# Changing a minibinder against ribosomal protein bS16

The target is the bacterial small ribosomal subunit protein bS16.

Target sequence: MTVAIRLTRVGSHKKPVYRIVAASKEKAVQKKFIEILGVYNPCSSTNQFTINKDKFDKWISLGAKPSDTVMSLVKKQGK

Starting minibinder: MSLREYMIKAHEYIADNFSDDEMDEYMKYLILAVMELKPGEPPSEEFKSYIERLIRKVEEKGSEEAKRLIEILRELLEFVRSQ

The predicted pose of the binder on its target:
């Protein structure tokens, strides 16, 4: 079983909102996720991107594979 | 139309017209661009660079949806450059 860390779309077609999630590659067709790690809300005027560093690090230590996008965002935010 | 409105339009279009994998890939540059914006300041060269990189990435697809997104992004850049 492979766990990925990636963006997923949530919300209505009124305003897009995104979550950073840990999800199984095997269940990606079902769009099921294991855990929410963060939120990206482009419609917010402040704090548009947040990620729970402790949860992110936990999944990394368990062998999760973050997408190139998630890696870039964490690197830029985390210094 | 404001910069904020252009940015939201681009986010909406990507979410509505591309697969989840394409969305994840394209959102990289758009989010990095958003992170360069500072209240009360004009968009930086880094902001414009991220939008230009996104355009180049989307051009690789060549679909009608990609062409439409590129139009949105170019209008965005035109707006920024006219400020």
């Amino acid at each position: 079983m492979t766990v990925a860390i990636r963006l997923t779309r949530v919300g209505s077609h009124k305003k897009p909102v995104y979550r950073i999630v840990a999800a199984s590659k095997e269940k990606a067709v079902q769009k099921k996720f294991i855990e929410i790690l963060g939120v990206y809300n482009p419609c917010s005027s402040t704090n548009q991107f947040t990620i729970n560093k402790d949860k992110f690090d936990k999944w990394i230590s368990l062998g999760a594979k973050p997408s190139d996008t998630v890696m870039s965002l964490v690197k830029k935010q985390g210094k | 139309m404001s910069l904020r409105e252009y940015m939201i339009k681009a986010h909406e279009y990507i979410a509505d017209n591309f697969s989840d994998d394409e969305m994840d890939e394209y959102m990289k540059y758009l989010i990095l661009a958003v992170m360069e914006l500072k209240p009360g300041e004009p968009p930086s060269e880094e902001f414009k660079s991220y939008i230009e990189r996104l355009i180049r990435k989307v051009e690789e697809k060549g679909s009608e949806e990609a062409k439409r997104l590129i139009e949105i992004l170019r209008e965005l850049l035109e707006f920024v450059r006219s400020q």

All the structures and binding outcomes here come from computation, and none has been measured.

1. We begin with H11F and D24W in the binder, and predicted affinity falls sharply. In the parent sequence, H11 on helix 1 hydrogen bonds to the target's Y40, and D24 on helix 2 to the target's S67, T69 and L7 backbone. The mutant cannot be placed reliably, but trading these polar groups for hydrophobic rings plausibly costs those bonds. We keep the parent sequence.

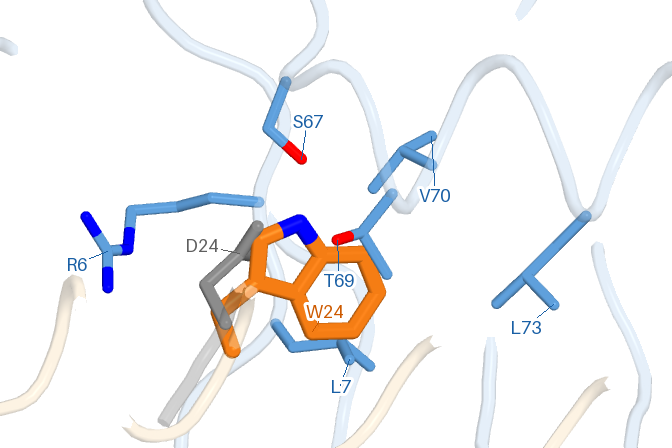
D24W laid onto the parent's pose near target L7, S67 and T69, with the old side chain gray, the new one orange and target residues blue. The close-ups each come from a single predicted structure, whose polar contacts are dashed; some don't hold up in repeat predictions, and the text doesn't count them.

2. With V34Y and E36W, the mutant ranks lower and is set aside. On helix 2, V34 only grazes the target's Y40 and Q48, while E36 forms a salt bridge with the target's K76. Tryptophan cannot supply that charge, which may explain the loss, though the new geometry is uncertain.

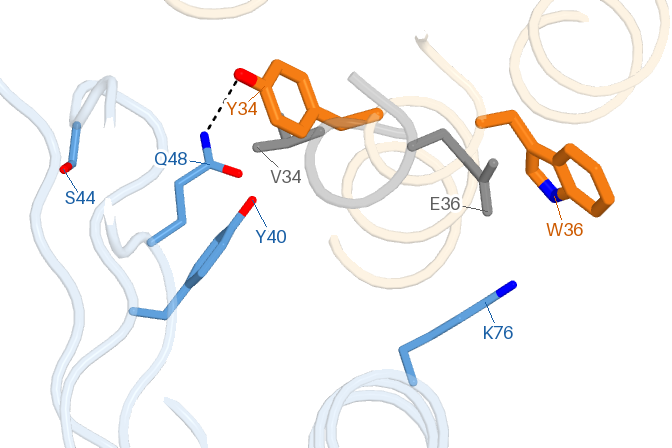
V34Y and E36W beside target Y40, Q48 and K76.

3. R4V with D20E gives a large predicted loss. R4 on helix 1 brushes the target's P42 to S44 loop, and D20 on helix 2 bonds through its backbone to the target's R6. Neither contact obviously needs the original side chain, and without a trustworthy mutant structure the result stays unexplained.

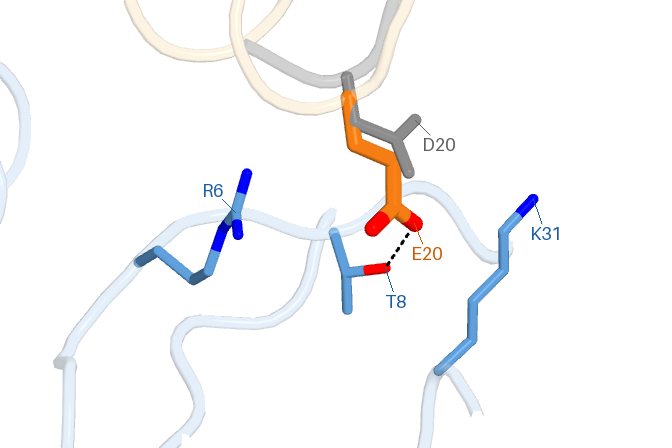
D20E with target R6, T8 and K31.

4. Next come D20F and D24W, and the modelled interaction gets much weaker. Both aspartates lie early in helix 2, with D20 facing the target's R6 and D24 its S67 and T69. No dependable arrangement emerges, but bulky aromatics probably suit this charged, hydroxyl-rich patch poorly.

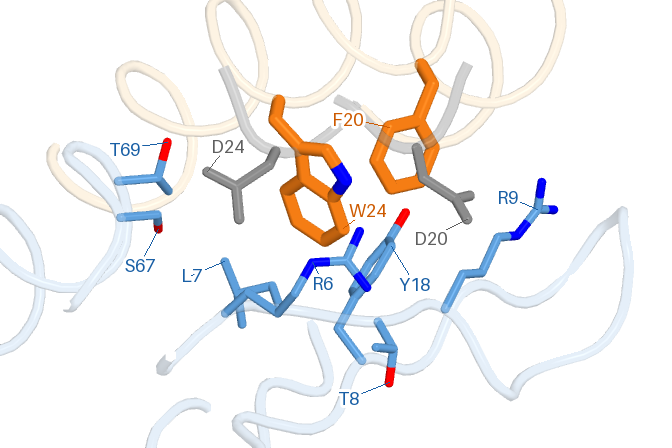
D20F and D24W near target R6, R9, S67 and T69.

5. H11Y and A15Y go into helix 1, and predicted affinity rises. Y11 gives up the histidine's bonds to the target's Y18 and Y40 and rests on its P42 and C43. Where A15 touched the target's R9 and Y18, Y15 also reaches its G11, K15 and P16 and hydrogen bonds to the backbone of its G11 and V17. The binder shifts, and its D16 trades a salt bridge with target R9 for a bond to the target's K14 backbone. Fuller coverage of this loop is a likely benefit, although the two changes cannot be separated. This mutant becomes the parent sequence.

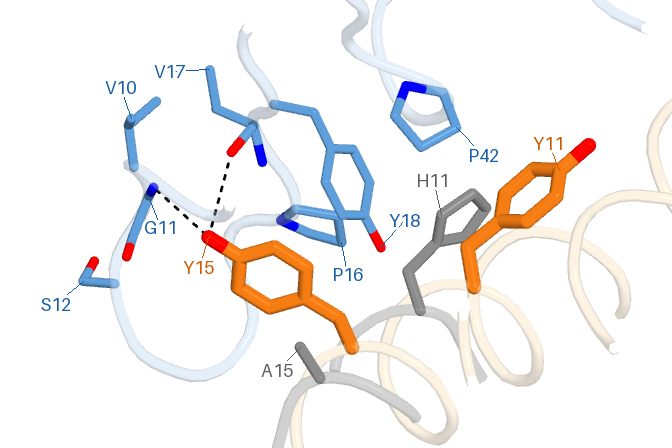
H11Y and A15Y with target G11, P16, V17, Y18 and P42.

6. Adding R4M and D16S makes what is expected to be a far weaker binder. In the parent sequence, R4 now hydrogen bonds to the target's C43 backbone, and D16 to the target's H13 and K14 backbone. The mutant's position is unresolved, but methionine lacks arginine's donors and serine may be too short, which could loosen both ends of helix 1.

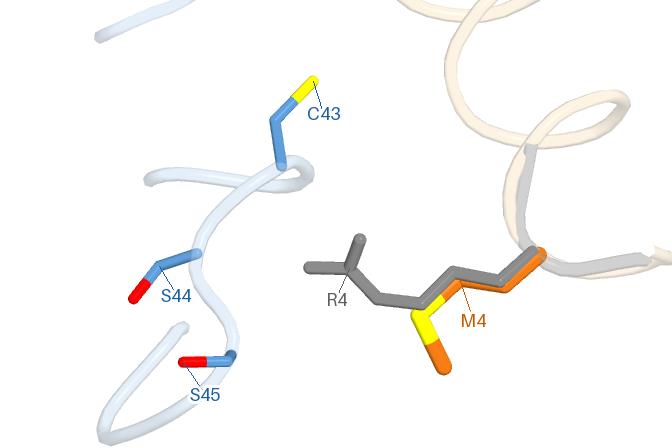
R4M laid onto the parent's pose beside target C43, S44 and S45.

7. D21N and D24S together rank far lower. D21 pairs with the target's R6, and D24 bonds to the target's S67 and T69. Both replacements remove a negative charge, and serine also shortens the reach. With no reliable structure, we can only infer that polarity alone is not enough on this part of helix 2.

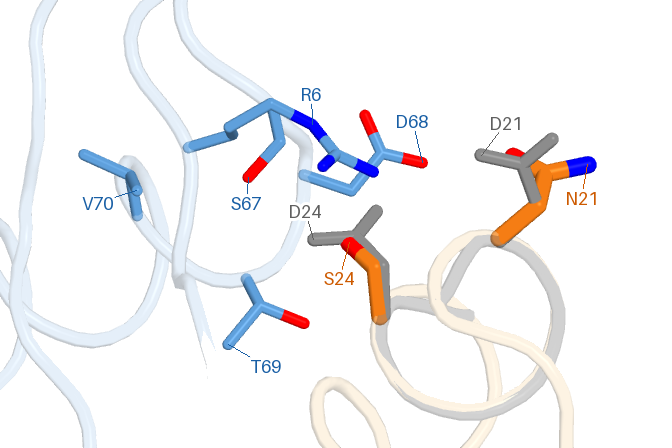
D21N and D24S laid onto the parent's pose near target R6, S67 and T69.

8. For F18Q with D20Q, predicted affinity falls steeply. F18, in the loop between the binder's first two helices, bonds through its backbone to the target's R9, with which D20 now forms a salt bridge. Glutamine would lose that charge pairing, and removing the ring might unsettle the loop, though the model offers no firm placement to check.

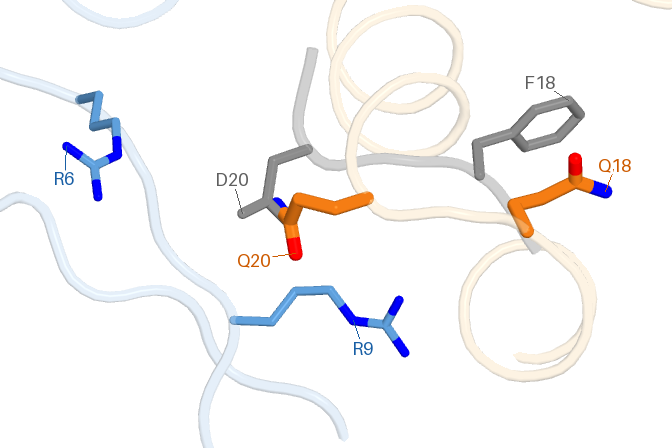
F18Q and D20Q with target R6 and R9.

9. Pairing I14F with D24S brings a large predicted loss and leaves the binding mode unclear. I14 on helix 1 has only a glancing contact with the target's R9, while D24 bonds to the target's S67 and T69. D24S is shared with mutant 7, which casts suspicion on it, but a ring at position 14 could also disturb the binder's own packing.

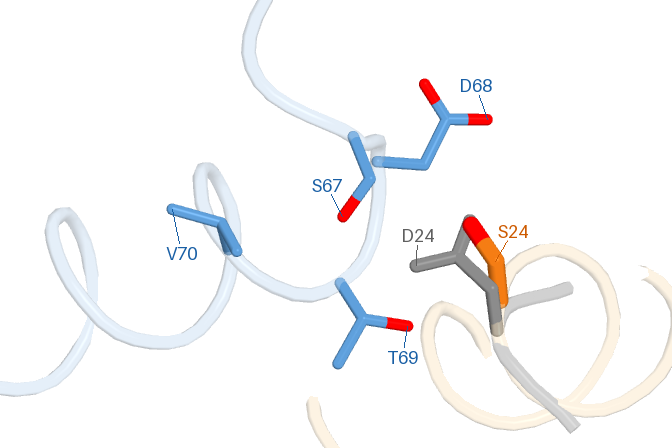
D24S laid onto the parent's pose by target S67, D68, T69 and V70.

10. With Y11M and E12D, the modelled interaction gets far weaker. Y11 lies against the target's P42 and C43, and E12 against its K14 and P16. A flexible chain in place of the ring, together with a shorter acid, might fit these loops less well. The complex is too uncertain to show which change matters.

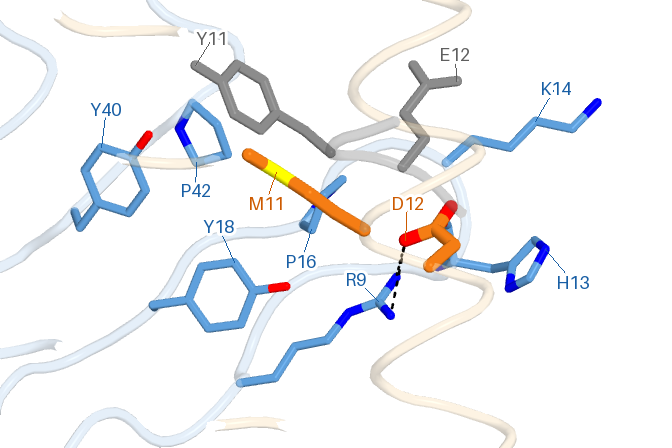
Y11M and E12D near target K14, P16, Y40 and P42.

11. The mutant carrying Y15F and M23E ranks much lower. Phenylalanine lacks the hydroxyl that presumably links Y15 to the backbone of target G11 and V17. Glutamate puts a charge where M23, on helix 2, nestles against the target's L7, R9 and Y18. Either could be costly, and there is no credible pose to decide between them.

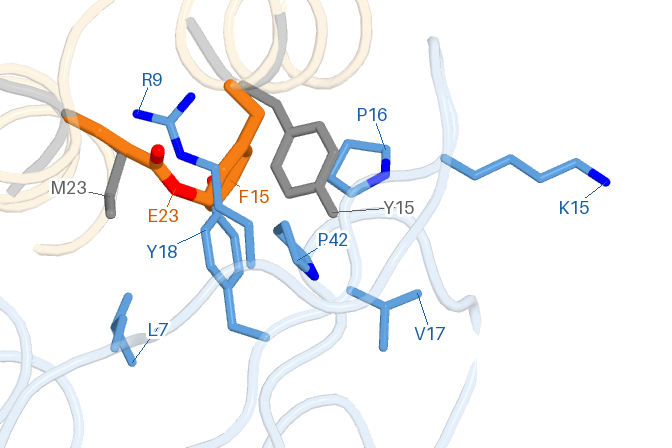
Y15F and M23E laid onto the parent's pose with target L7, R9, V17 and Y18.

12. Y11F and D16Q follow, and predicted affinity falls a long way. Phenylalanine could in principle keep Y11's contacts with the target's P42 and C43, whereas the longer, neutral glutamine may miss D16's bonds to the target's H13 and K14. That reading is tentative, since the mutant finds no well-defined position.

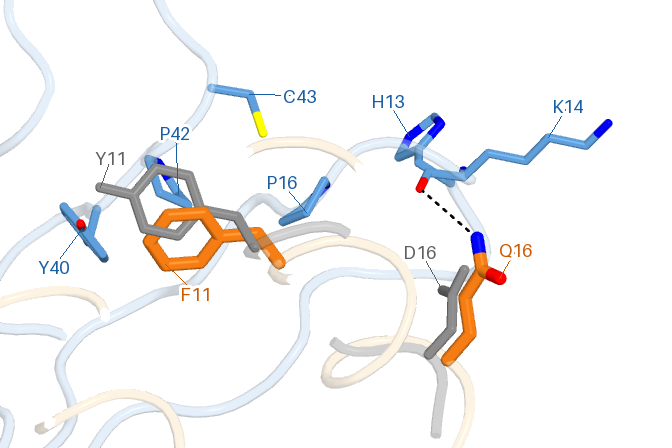
Y11F and D16Q beside target H13, K14, P42 and C43.

13. D24T plus V34Q is expected to be a much weaker binder. Threonine is branched and uncharged, so it may not reproduce D24's bonds to the target's S67 and T69. Glutamine replaces a small hydrophobic residue that, in this parent sequence, leans on the target's K76. Where the new side chains settle is unclear.

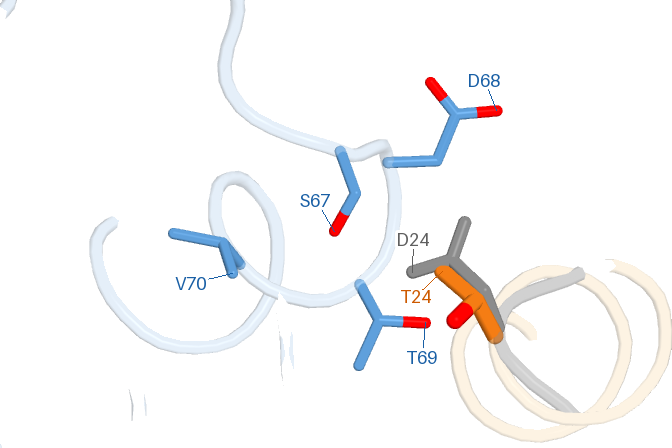
D24T laid onto the parent's pose near target S67, D68, T69 and V70.

14. R4N with D16Q produces a large predicted loss. As in mutant 6, the changes affect R4's bond to the target's C43 backbone and D16's bonds to the target's H13 and K14. Both amides can hydrogen bond, so length or charge may be what is missing, although no dependable structure confirms this.

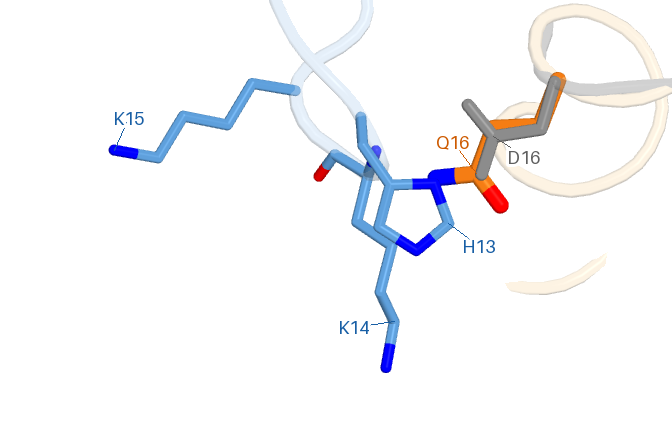
D16Q laid onto the parent's pose with target H13, K14 and K15.

15. Now we take I8V and Y11S, and the modelled interaction gets stronger. I8 touched the target's C43, and V8 touches its P42 as well. S11 stays against target P42, and its backbone bonds to target Y18. The binder shifts again, bringing Y15 against the target's V10, S12 and H13, while it loses its packing on target G11 and R4 loses its bond to target C43. Smaller side chains may let helix 1 settle more favorably. Both changes enter the parent sequence.

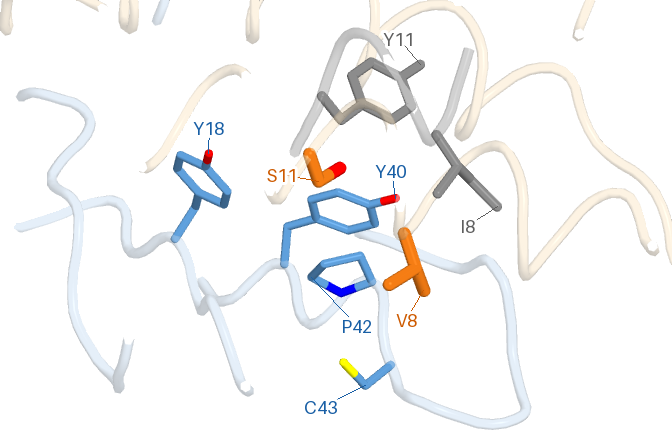
I8V and Y11S with target Y18, Y40, P42 and C43.

16. With D24T and M35L, predicted affinity falls sharply. T24 keeps the packing and the backbone bond to the target's T69 but loses the side-chain hydrogen bond. Further along helix 2, L35 still meets the target's F49 and K76 but no longer reaches its Q77 as methionine did. These modest differences may contribute, but hardly explain a loss this large.

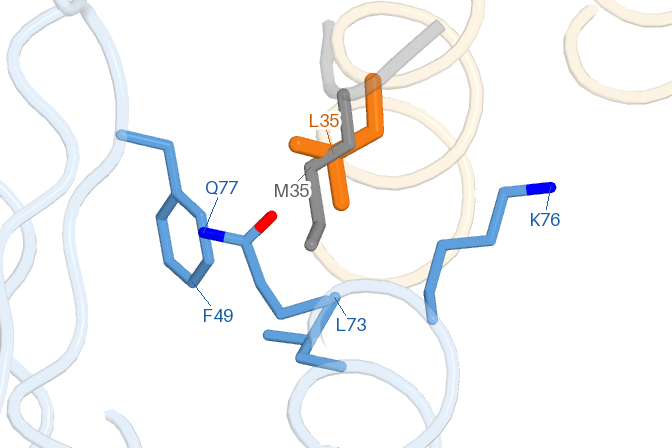
M35L among target F49, L73, K76 and Q77.

17. E25Q and M35E give a mutant that ranks far lower. E25 has no lasting contact with the target, whereas M35 lies against the target's F49, K76 and Q77. The mutant cannot be positioned with confidence, but a carboxylate beside that phenylalanine is the more obvious suspect, even with a lysine nearby.

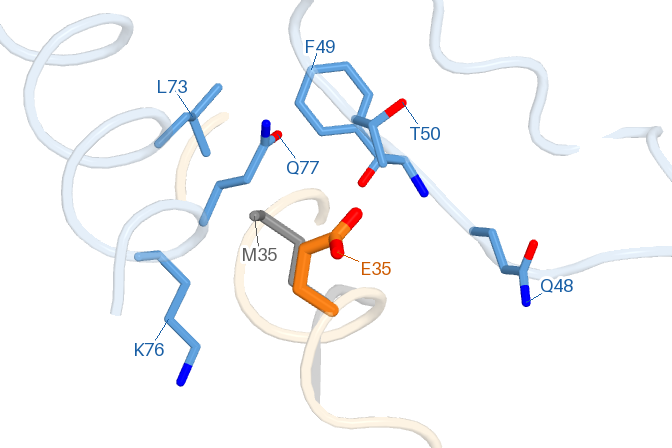
M35E laid onto the parent's pose near target F49, L73, K76 and Q77.

18. V8L with E12D yields a predicted gain. L8 keeps valine's contacts with the target's P42 and C43 and extends to its P16. D12 stays against target P16, as E12 did, and adds packing on target K14 and a hydrogen bond to its backbone. Leucine appears to bridge the two target loops while aspartate secures one of them. E12D was also part of the loss in mutant 10, so its partner change or surroundings seem to matter. This mutant becomes the parent sequence.

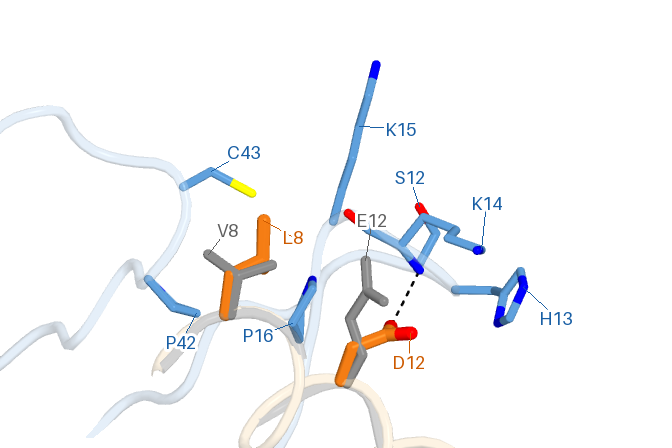
V8L and E12D with target K14, P16, P42 and C43.

19. Under M23E and D24E, the modelled interaction gets weaker. M23 sat against the target's L7, T8, R9 and Y18, but E23 only skims R9 and Y18. Where D24 engaged target T69, E24 loses the side-chain bond to it but adds a salt bridge to target R6 and bonds to the target's S67 and L7 backbone. Elsewhere, L8 leaves target C43, and S11 leaves target Y18 and P42. The lost packing seems to outweigh the new polar contacts, and we keep the parent sequence.

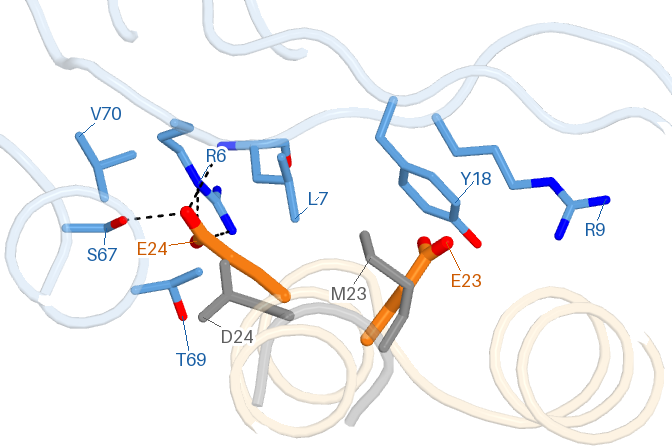
M23E and D24E near target R6, L7, R9, Y18, S67 and T69.

The best design overall is mutant 18, which carries I8L, H11S, E12D and A15Y relative to the start, all on helix 1. It ranks far higher than the starting minibinder, and its interface is predicted with confidence.

Final sequence: MSLREYMLKASDYIYDNFSDDEMDEYMKYLILAVMELKPGEPPSEEFKSYIERLIRKVEEKGSEEAKRLIEILRELLEFVRSQ

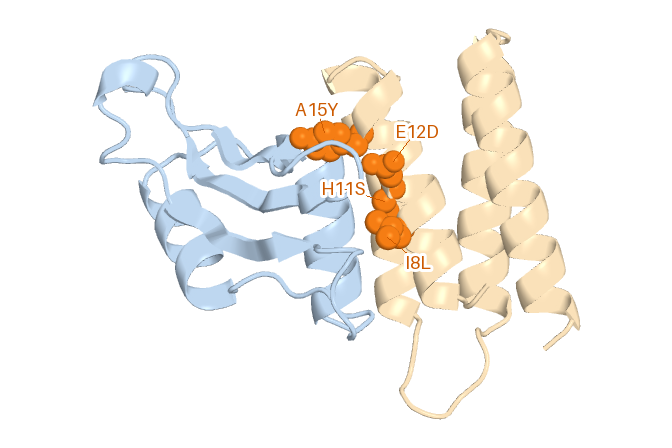
The whole final complex, with the target pale blue, the binder pale orange and the side chains that differ from the start as orange spheres.

What does bS16 want from a binder? Every mutant carries two changes, so preferences at single positions are inferences. On helix 1, the predictions favor a tyrosine at position 15, lying along the target's R9 to Y18 stretch and hydrogen bonding to its loop backbone. Around it they favor leucine at 8, spanning the target's P16, P42 and C43, a small serine at 11, and aspartates at 12 and 16 for the target's K14 backbone and H13.

In the connecting loop and helix 2, the predictions favor the starting residues. The backbones of F18 and S19 and the charge of D20 hold the target's R9, while D24 bonds to its T69. Hydrophobic side chains at 23, 27, 31, 32, 34 and 35 cover a surface that includes the target's L7, Y18, Y40, F49 and L73, and E36 pairs with its K76.

The predictions argue against replacing D24, whether with tryptophan, serine, threonine or glutamate, and against removing the acids at 16, 20, 21 or 36. They also disfavor mutants that replace R4, drop the hydroxyl of Y15, or put a negative charge in place of the methionines at 23 and 35.